Substitutions in a minibinder against tRNA-2-methylthio-N(6)-dimethylallyladenosine synthase

The target, from unclassified Candidatus Rokubacteria, possibly one domain of the enzyme: MLLRMNRGYTRARYLELVGEIRDAVPEMAFSTDVIVGFPGETEDDFEETLGMVDRVGYDNVFVFRYSRRPGTPAAAMADQVPDEVKAHRNGRLLEVAERVATERSRRLLGKTLDVLVDGVSKKHASELSGRTRCNRVVNFDGQGRASIGDVTRVRVTEVLPHSLRGTLAAHAEETPCLSK

The starting binder: MNLFEILRRLKRKKKEFRKLFEEIAEKYDFYLESVSIIVKDGNIYLIVYVKDEDGKFPPIKFVQPLSELFKKRR

Here is the predicted structure of the unmutated complex.
């Protein structure tokens, strides 16, 4: 639905703005919400939405199917999108969003990040779990040297669809999250 | 850290972001409509709205763990 407010020049100008704002906040993850199948959405509108998600490179995209709710202005609109089309668009957008988010996370492979340890890993017994400044989950072996509540340095060794894995870093290595 | 300090730090962050984003929006001939910081489910969300003469644009949204306000060793 991003493209309904755009003319070509205005869209390009908006994307430049978004890029500069994103560069000014390198410590936070960049995300968006996308509703598929809002009344009046055409196939061309949806294809342009896919293209924008791909070009922007969001760290996370929350995808929702429009659900008609009686009494709302949108529910009274004439051009309701069929449920089967909404489901198909949802699936297509999720595939693009996951690919893009994973590609963004791969830029962290081999880097050392500050991780706030917030619990035990749900995936691996005897590992700890924590969050990077950009809100990514990292699982790593604490080696008896890290505790919940610590901020510790972790070298990223593996990128998974929804998390990172890593090892405690040597004292001398630090890399900013996403800022490069 | 108590609730009062948390609110103070969030207010300071919001002011810093508003000033920065207003400068950027003007550079591209947009008006900064609002900057909001929302705390939900252990996260801080930074939500930015811009507009121009023709209308409004999709929100620009960022997320960070709330714990980033409490970068202390235990």
């Amino acid at each position: 639905m991003l493209l309904r407010m755009n003319r070509g020049y205005t869209r390009a100008r908006y994307l430049e703005l978004v890029g500069e704002i994103r560069d000014a906040v390198p410590e936070m993850a960049f995300s968006t919400d996308v509703i598929v199948g809002f009344p009046g959405e055409t196939e061309d509108d949806f294809e342009e939405t896919l293209g924008m998600v791909d070009r922007v490179g969001y760290d996370n995209v929350f995808v929702f199917r429009y659900s008609r709710r009686p009494g709302t202005p949108a529910a009274a609109m004439a051009d309701q999108v069929p449920d089967e089309v909404k489901a198909h668009r949802n699936g297509r957008l999720l595939e693009v969003a996951e690919r893009v988010a994973t590609e963004r996370s791969r830029r962290l492979l081999g880097k050392t990040l500050d991780v706030l340890v917030d619990g035990v890993s749900k995936k691996h017994a005897s590992e700890l779990s924590g969050r990077t400044r950009c809100n990514r989950v990292v699982n790593f072996d604490g080696q008896g040297r890290a505790s919940i509540g610590d901020v510790t340095r972790v070298r990223v060794t593996e990128v998974l669809p929804h998390s990172l894995r890593g090892t405690l870093a040597a004292h001398a290595e630090e890399t900013p999250c996403l800022s490069k | 850290m108590n609730l009062f300090e948390i609110l103070r730090r969030l207010k300071r962050k919001k002011k810093e972001f508003r000033k920065l984003f207003e400068e950027i929006a003007e550079k591209y001939d947009f008006y900064l409509e609002s900057v909001s910081i929302i705390v939900k489910d252990g996260n801080i969300y930074l939500i930015v709205y811009v507009k121009d003469e023709d209308g409004k644009f999709p929100p620009i949204k960022f997320v960070q763990p709330l714990s980033e306000l409490f970068k202390k060793r235990r």

All structures and effects on binding described here come from computer modelling, not measurement.

1. F30S is predicted to be severely damaging. In the template (the best design so far), this binder loop phenylalanine lies against R13, Y14 and L17 on a target helix. With serine, the model cannot settle on a reliable complex. A small hydroxyl side chain is probably a poor replacement for a ring covering that much nonpolar surface.

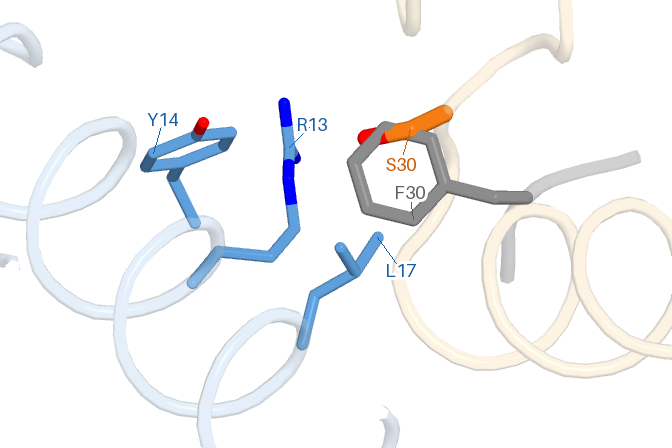
Binder F30S beside target R13, Y14 and L17, with the old side chain gray, the new one orange and target residues blue. Here and below, any dashes link polar atoms that lie close in one sampled model; the text counts only contacts that most of the models share.

2. R73K comes out level in the prediction. Neither residue makes a consistent target contact from this spot in the binder's tail, and the positive charge is preserved. The template stays.

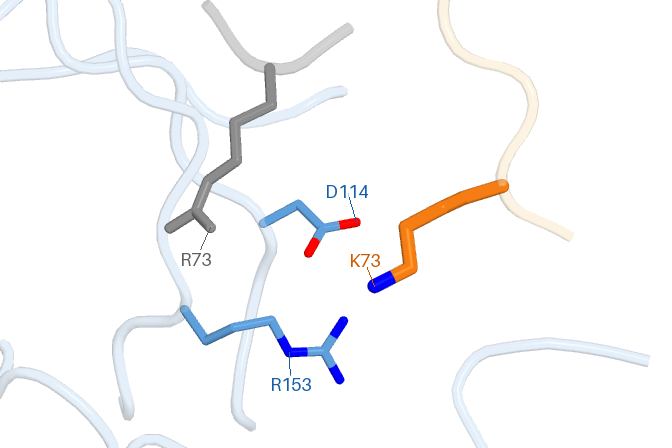
R73K near target D114 and R153, with the old binder overlaid on the new pose.

3. F62D falls far behind in the prediction. Binder F62, on the third strand, nestles among the target's I21, R22, V25, M28 and F30, and the aspartate version has no dependable docking. Even with an arginine nearby, this site is mostly hydrophobic, so burying a carboxylate there is likely costly.

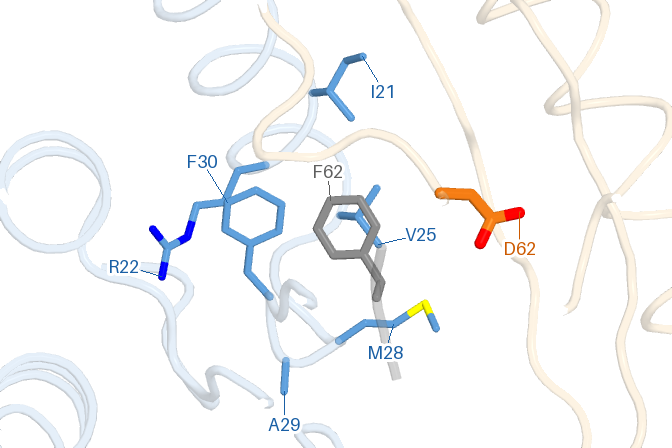
F62D among target I21, R22, V25, M28, A29 and F30, with the variant placed on the earlier pose.

4. R74Q is predicted to be tolerated, with no real gain. The binder's last residue has no lasting hold on the target as either arginine or glutamine, so its charge appears dispensable in this template. Arginine is retained.

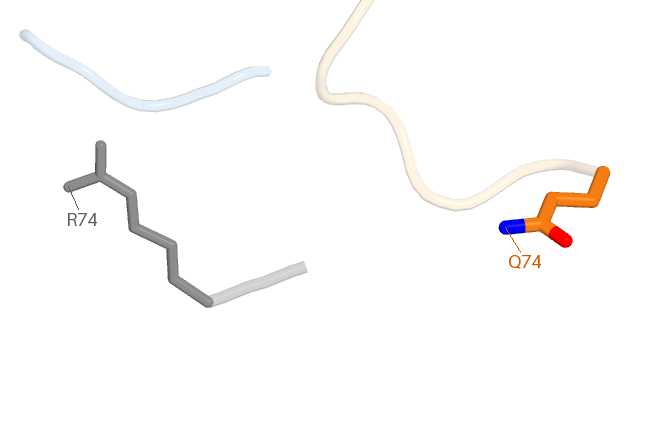
R74Q, with the old binder overlaid on the new pose and no target residue close enough to draw.

5. P59G makes little predicted difference. The proline, in the loop before the binder's third strand, only grazes target Y14. Glycine makes a backbone hydrogen bond to target T32, while binder D29 loses one to target R13. The two changes may offset each other, and the template keeps proline.

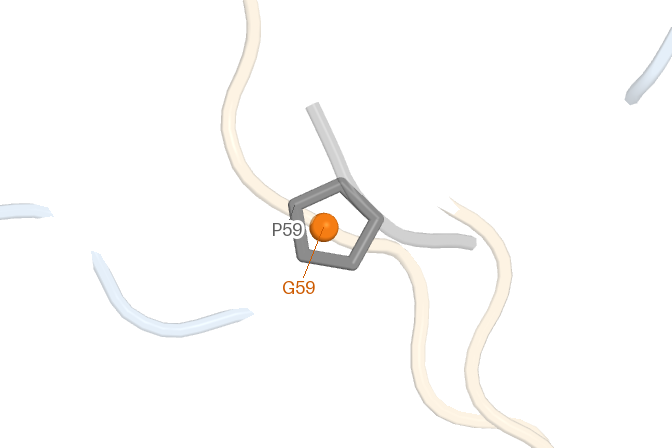
P59G, with no target residue near enough to show.

6. For F21H, the prediction is heavy damage. Binder F21 reaches from the first helix to the target's I21 and V25, and with histidine no convincing binding mode emerges. Imidazole is aromatic but smaller and more polar, and these aliphatic neighbours offer its nitrogens no side-chain partner, which may explain the loss.

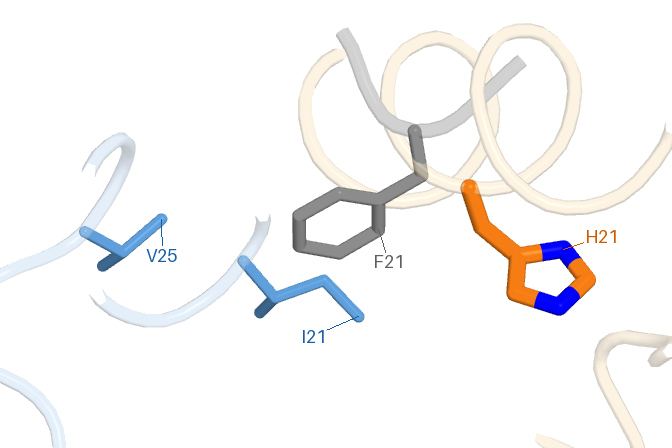
F21H next to target I21 and V25.

7. F21L+P58F+F62W comes out well behind in the prediction. It shrinks the binder residue resting on target I21 and V25 and enlarges the one in the hydrophobic site by target M28 and F30. It also replaces a loop proline that touches target L2 and M5 and hydrogen-bonds through its backbone to Y14. The resulting complex is too uncertain to read, and no single substitution can be blamed. Staying hydrophobic is apparently not enough.

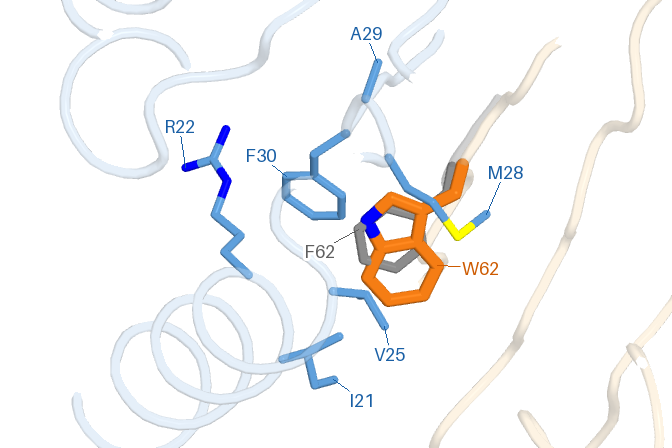
The F62W substitution with target I21, R22, V25, M28, A29 and F30.

8. L46F is predicted to be neutral. Leucine and phenylalanine both lean on target M28 from the binder's second strand. The larger ring finds no additional partner, and leucine stays.

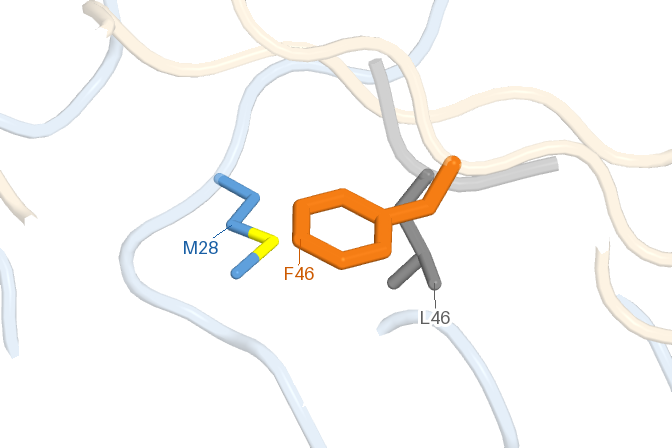
L46F alongside target M28.

9. N43H comes out ahead in the prediction. The asparagine, on the binder's second strand, hardly reaches target N135. Histidine instead sits against the target's L116, D118 and R131 and hydrogen-bonds to D118, while binder Y45 gains packing and a hydrogen bond with R131. A ring that offers both a flat face and a hydrogen-bond donor plausibly suits this mixed patch, enough to outweigh the contacts binder D29 and F30 lose with target R13. This becomes the template.

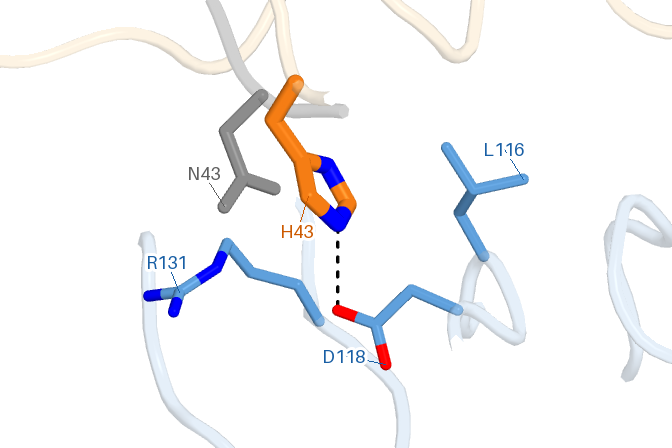
N43H with target L116, D118 and R131, the old binder superimposed on the new pose.

10. With Y28Q, the design drops behind in the prediction. The tyrosine, on the binder's first helix, spreads across target R13, E16, L17 and E20. Glutamine preserves the hydrogen bond to E20 and the backbone bond to R13, but packs only against L17. Since the hydrogen bonds survive, the ring's broad coverage looks like the missing ingredient. Tyrosine stays.

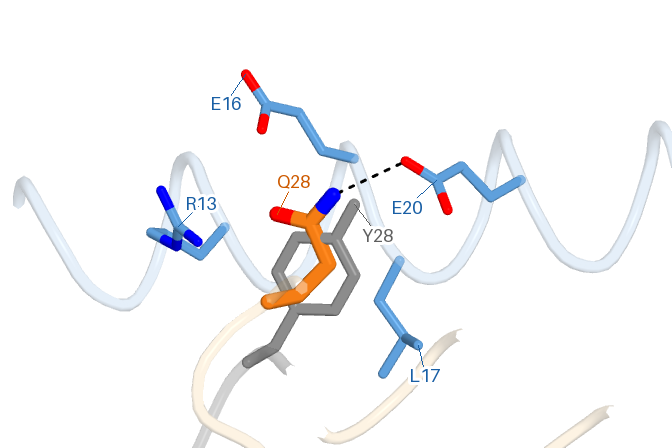
Y28Q facing target R13, E16, L17 and E20.

11. Y45F+Q64P+S67K is predicted to be very damaging. Binder Y45 loses its hydroxyl and its hold on target R131, settling against N135 instead. Binder Q64 had touched target M28 and hydrogen-bonded to the R133 backbone, whereas proline only brushes R133. On the binder's second helix, position 67 trades a glancing contact with target L116 for one with R133. The binder shifts as a whole, and its H43 leaves target L116. Proline in a strand is a reasonable suspect, but the three effects cannot be separated.

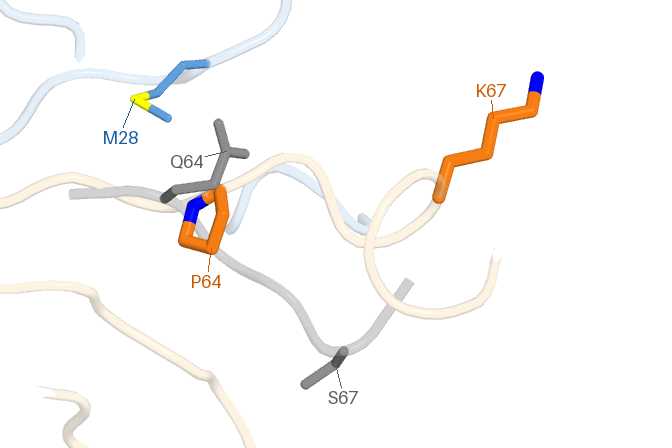
S67K and Q64P with target M28, the old binder overlaid on the new pose.

12. P59I comes out behind in the prediction. In the current template, binder P59 makes a backbone hydrogen bond to target T32 and rests on D33. Isoleucine merely skims T32, and binder Y45 also lets go of target R131. Glycine was tolerated here in the earlier template, so the trouble may be branched bulk more than the missing proline ring. The substitution is dropped.

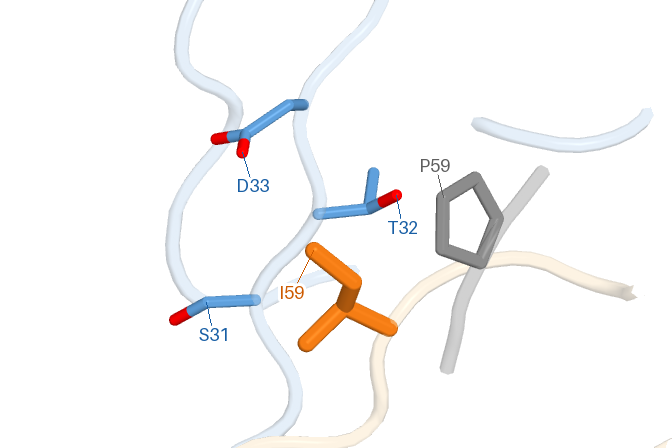
P59I beside target S31, T32 and D33.

13. The prediction puts I24Q+Y45N+S67A far behind. The design places a polar amide where the binder's first helix meets target E20 and I21, removes the tyrosine that engages target R131, and trims a serine that scarcely reaches target L116. No trustworthy complex results. Lost packing at binder 24 or 45 could explain this, though neither is tested alone.

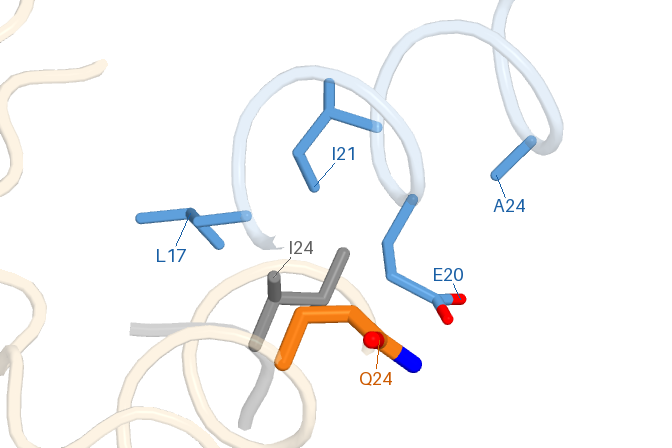
The I24Q substitution near target L17, E20, I21 and A24.

14. F57M is predicted to be advantageous. The phenylalanine in this binder loop contacts target T10 and Y14, and methionine keeps both while adding R11. Binder F30, I60 and F62 also pick up packing with target R13, V18 and R22, respectively, although binder Q64 loses its hydrogen bond to the target R133 backbone. A flexible nonpolar chain may let the binder settle more closely along the target helix. The template now carries N43H+F57M.

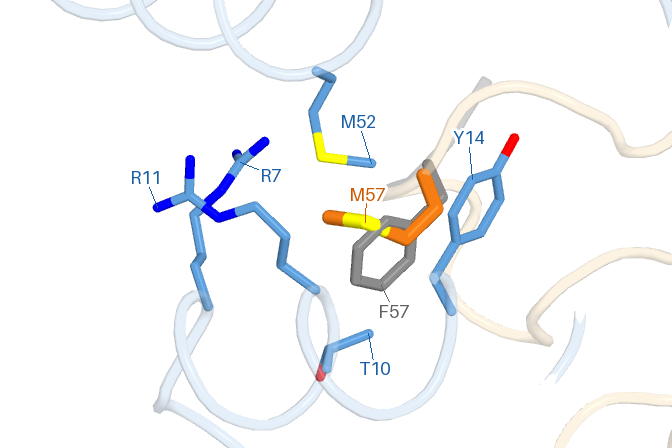
F57M with target R7, T10, R11, Y14 and M52.

15. V63M is predicted to be damaging. Both residues hold the backbone hydrogen bond between the binder's third strand and target A29, and methionine adds contacts with the target's F62 and N135. Elsewhere, binder F17 and F21 lose target M28, though binder L46 gains it, and binder D29 swaps its salt bridge to target R13 for a backbone hydrogen bond. The longer side chain may disturb the surrounding fit, but these mixed changes give no clear cause. The template is unchanged.

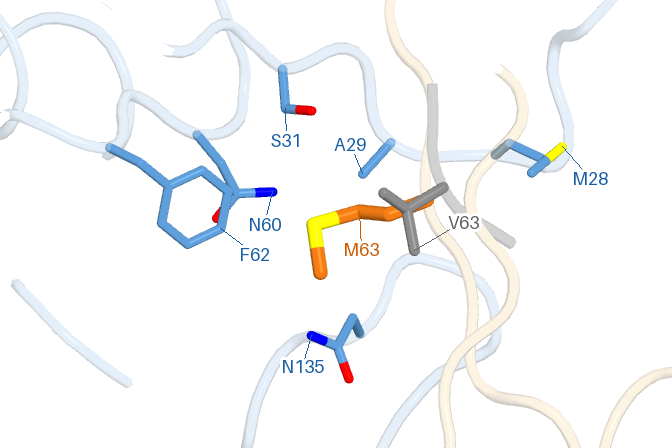
V63M surrounded by target M28, A29, S31, N60, F62 and N135.

16. I24L+V63M+P65N comes out ahead in the prediction. Binder L24 keeps the packing on target E20 and I21 but gives up L17. Binder M63 keeps the backbone bond to target A29 and touches N135. Where binder P65 only packed against target R131, R133 and N135, asparagine forms a backbone-to-backbone hydrogen bond with R133 and another hydrogen bond with N135. Binder Y45 moves from target R131 to N135. Replacing proline frees a backbone NH, an appealing explanation, but P65N is never tested alone. Because V63M by itself fell behind, the gain presumably needs one or both of its companions. All three are kept.

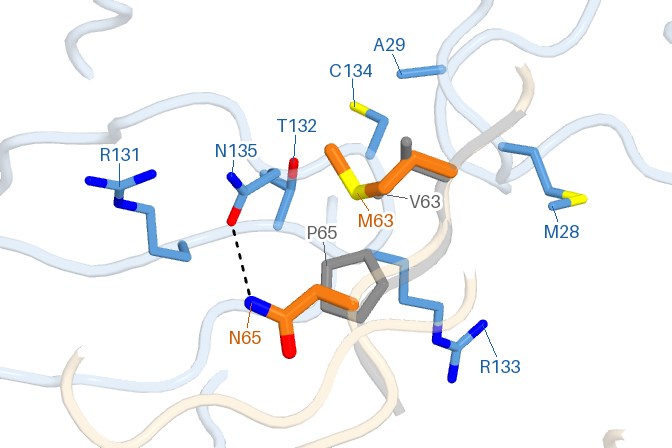
P65N and V63M with target M28, A29, R131, T132, R133, C134 and N135.

The best design overall carries I24L+N43H+F57M+V63M+P65N and comes out far ahead of the start in the prediction, with a confidently modelled interface.

Its sequence: MNLFEILRRLKRKKKEFRKLFEELAEKYDFYLESVSIIVKDGHIYLIVYVKDEDGKMPPIKFMQNLSELFKKRR

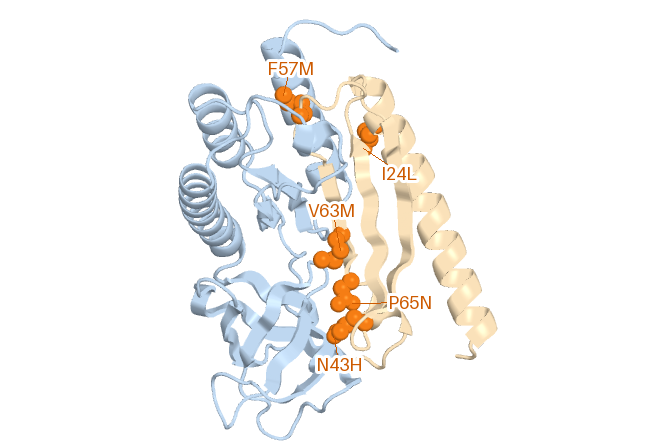
The whole final complex, with the target pale blue, the binder pale orange and the side chains that differ from the start as orange spheres.

For this target, the predictions favor broad nonpolar coverage of the surface running from Y14 and L17 to I21, V25 and M28. On the binder, that means phenylalanine at 21, 30 and 62, tyrosine at 28, an aliphatic residue at 24 and flexible methionine at 57. They also favor a third strand whose backbone pairs with the target, binder 61 with S31 and 63 with A29. On the more polar patch, histidine at binder 43 suits target D118 and its neighbours, while binder Y45 and N65 hydrogen-bond to target N135 in the best combination.

The predictions argue against the small, polar or charged replacements tried at binder 21, 28, 30 and 62, against branched bulk at 59, and against V63M on its own. Proline at 64 is suspect but unproven. Binder 46 accepts either hydrophobic residue tried. Positions 73 and 74 tolerate substitution in the starting design, but in the final model they form salt bridges with target D114 and D150, so that freedom may not carry over.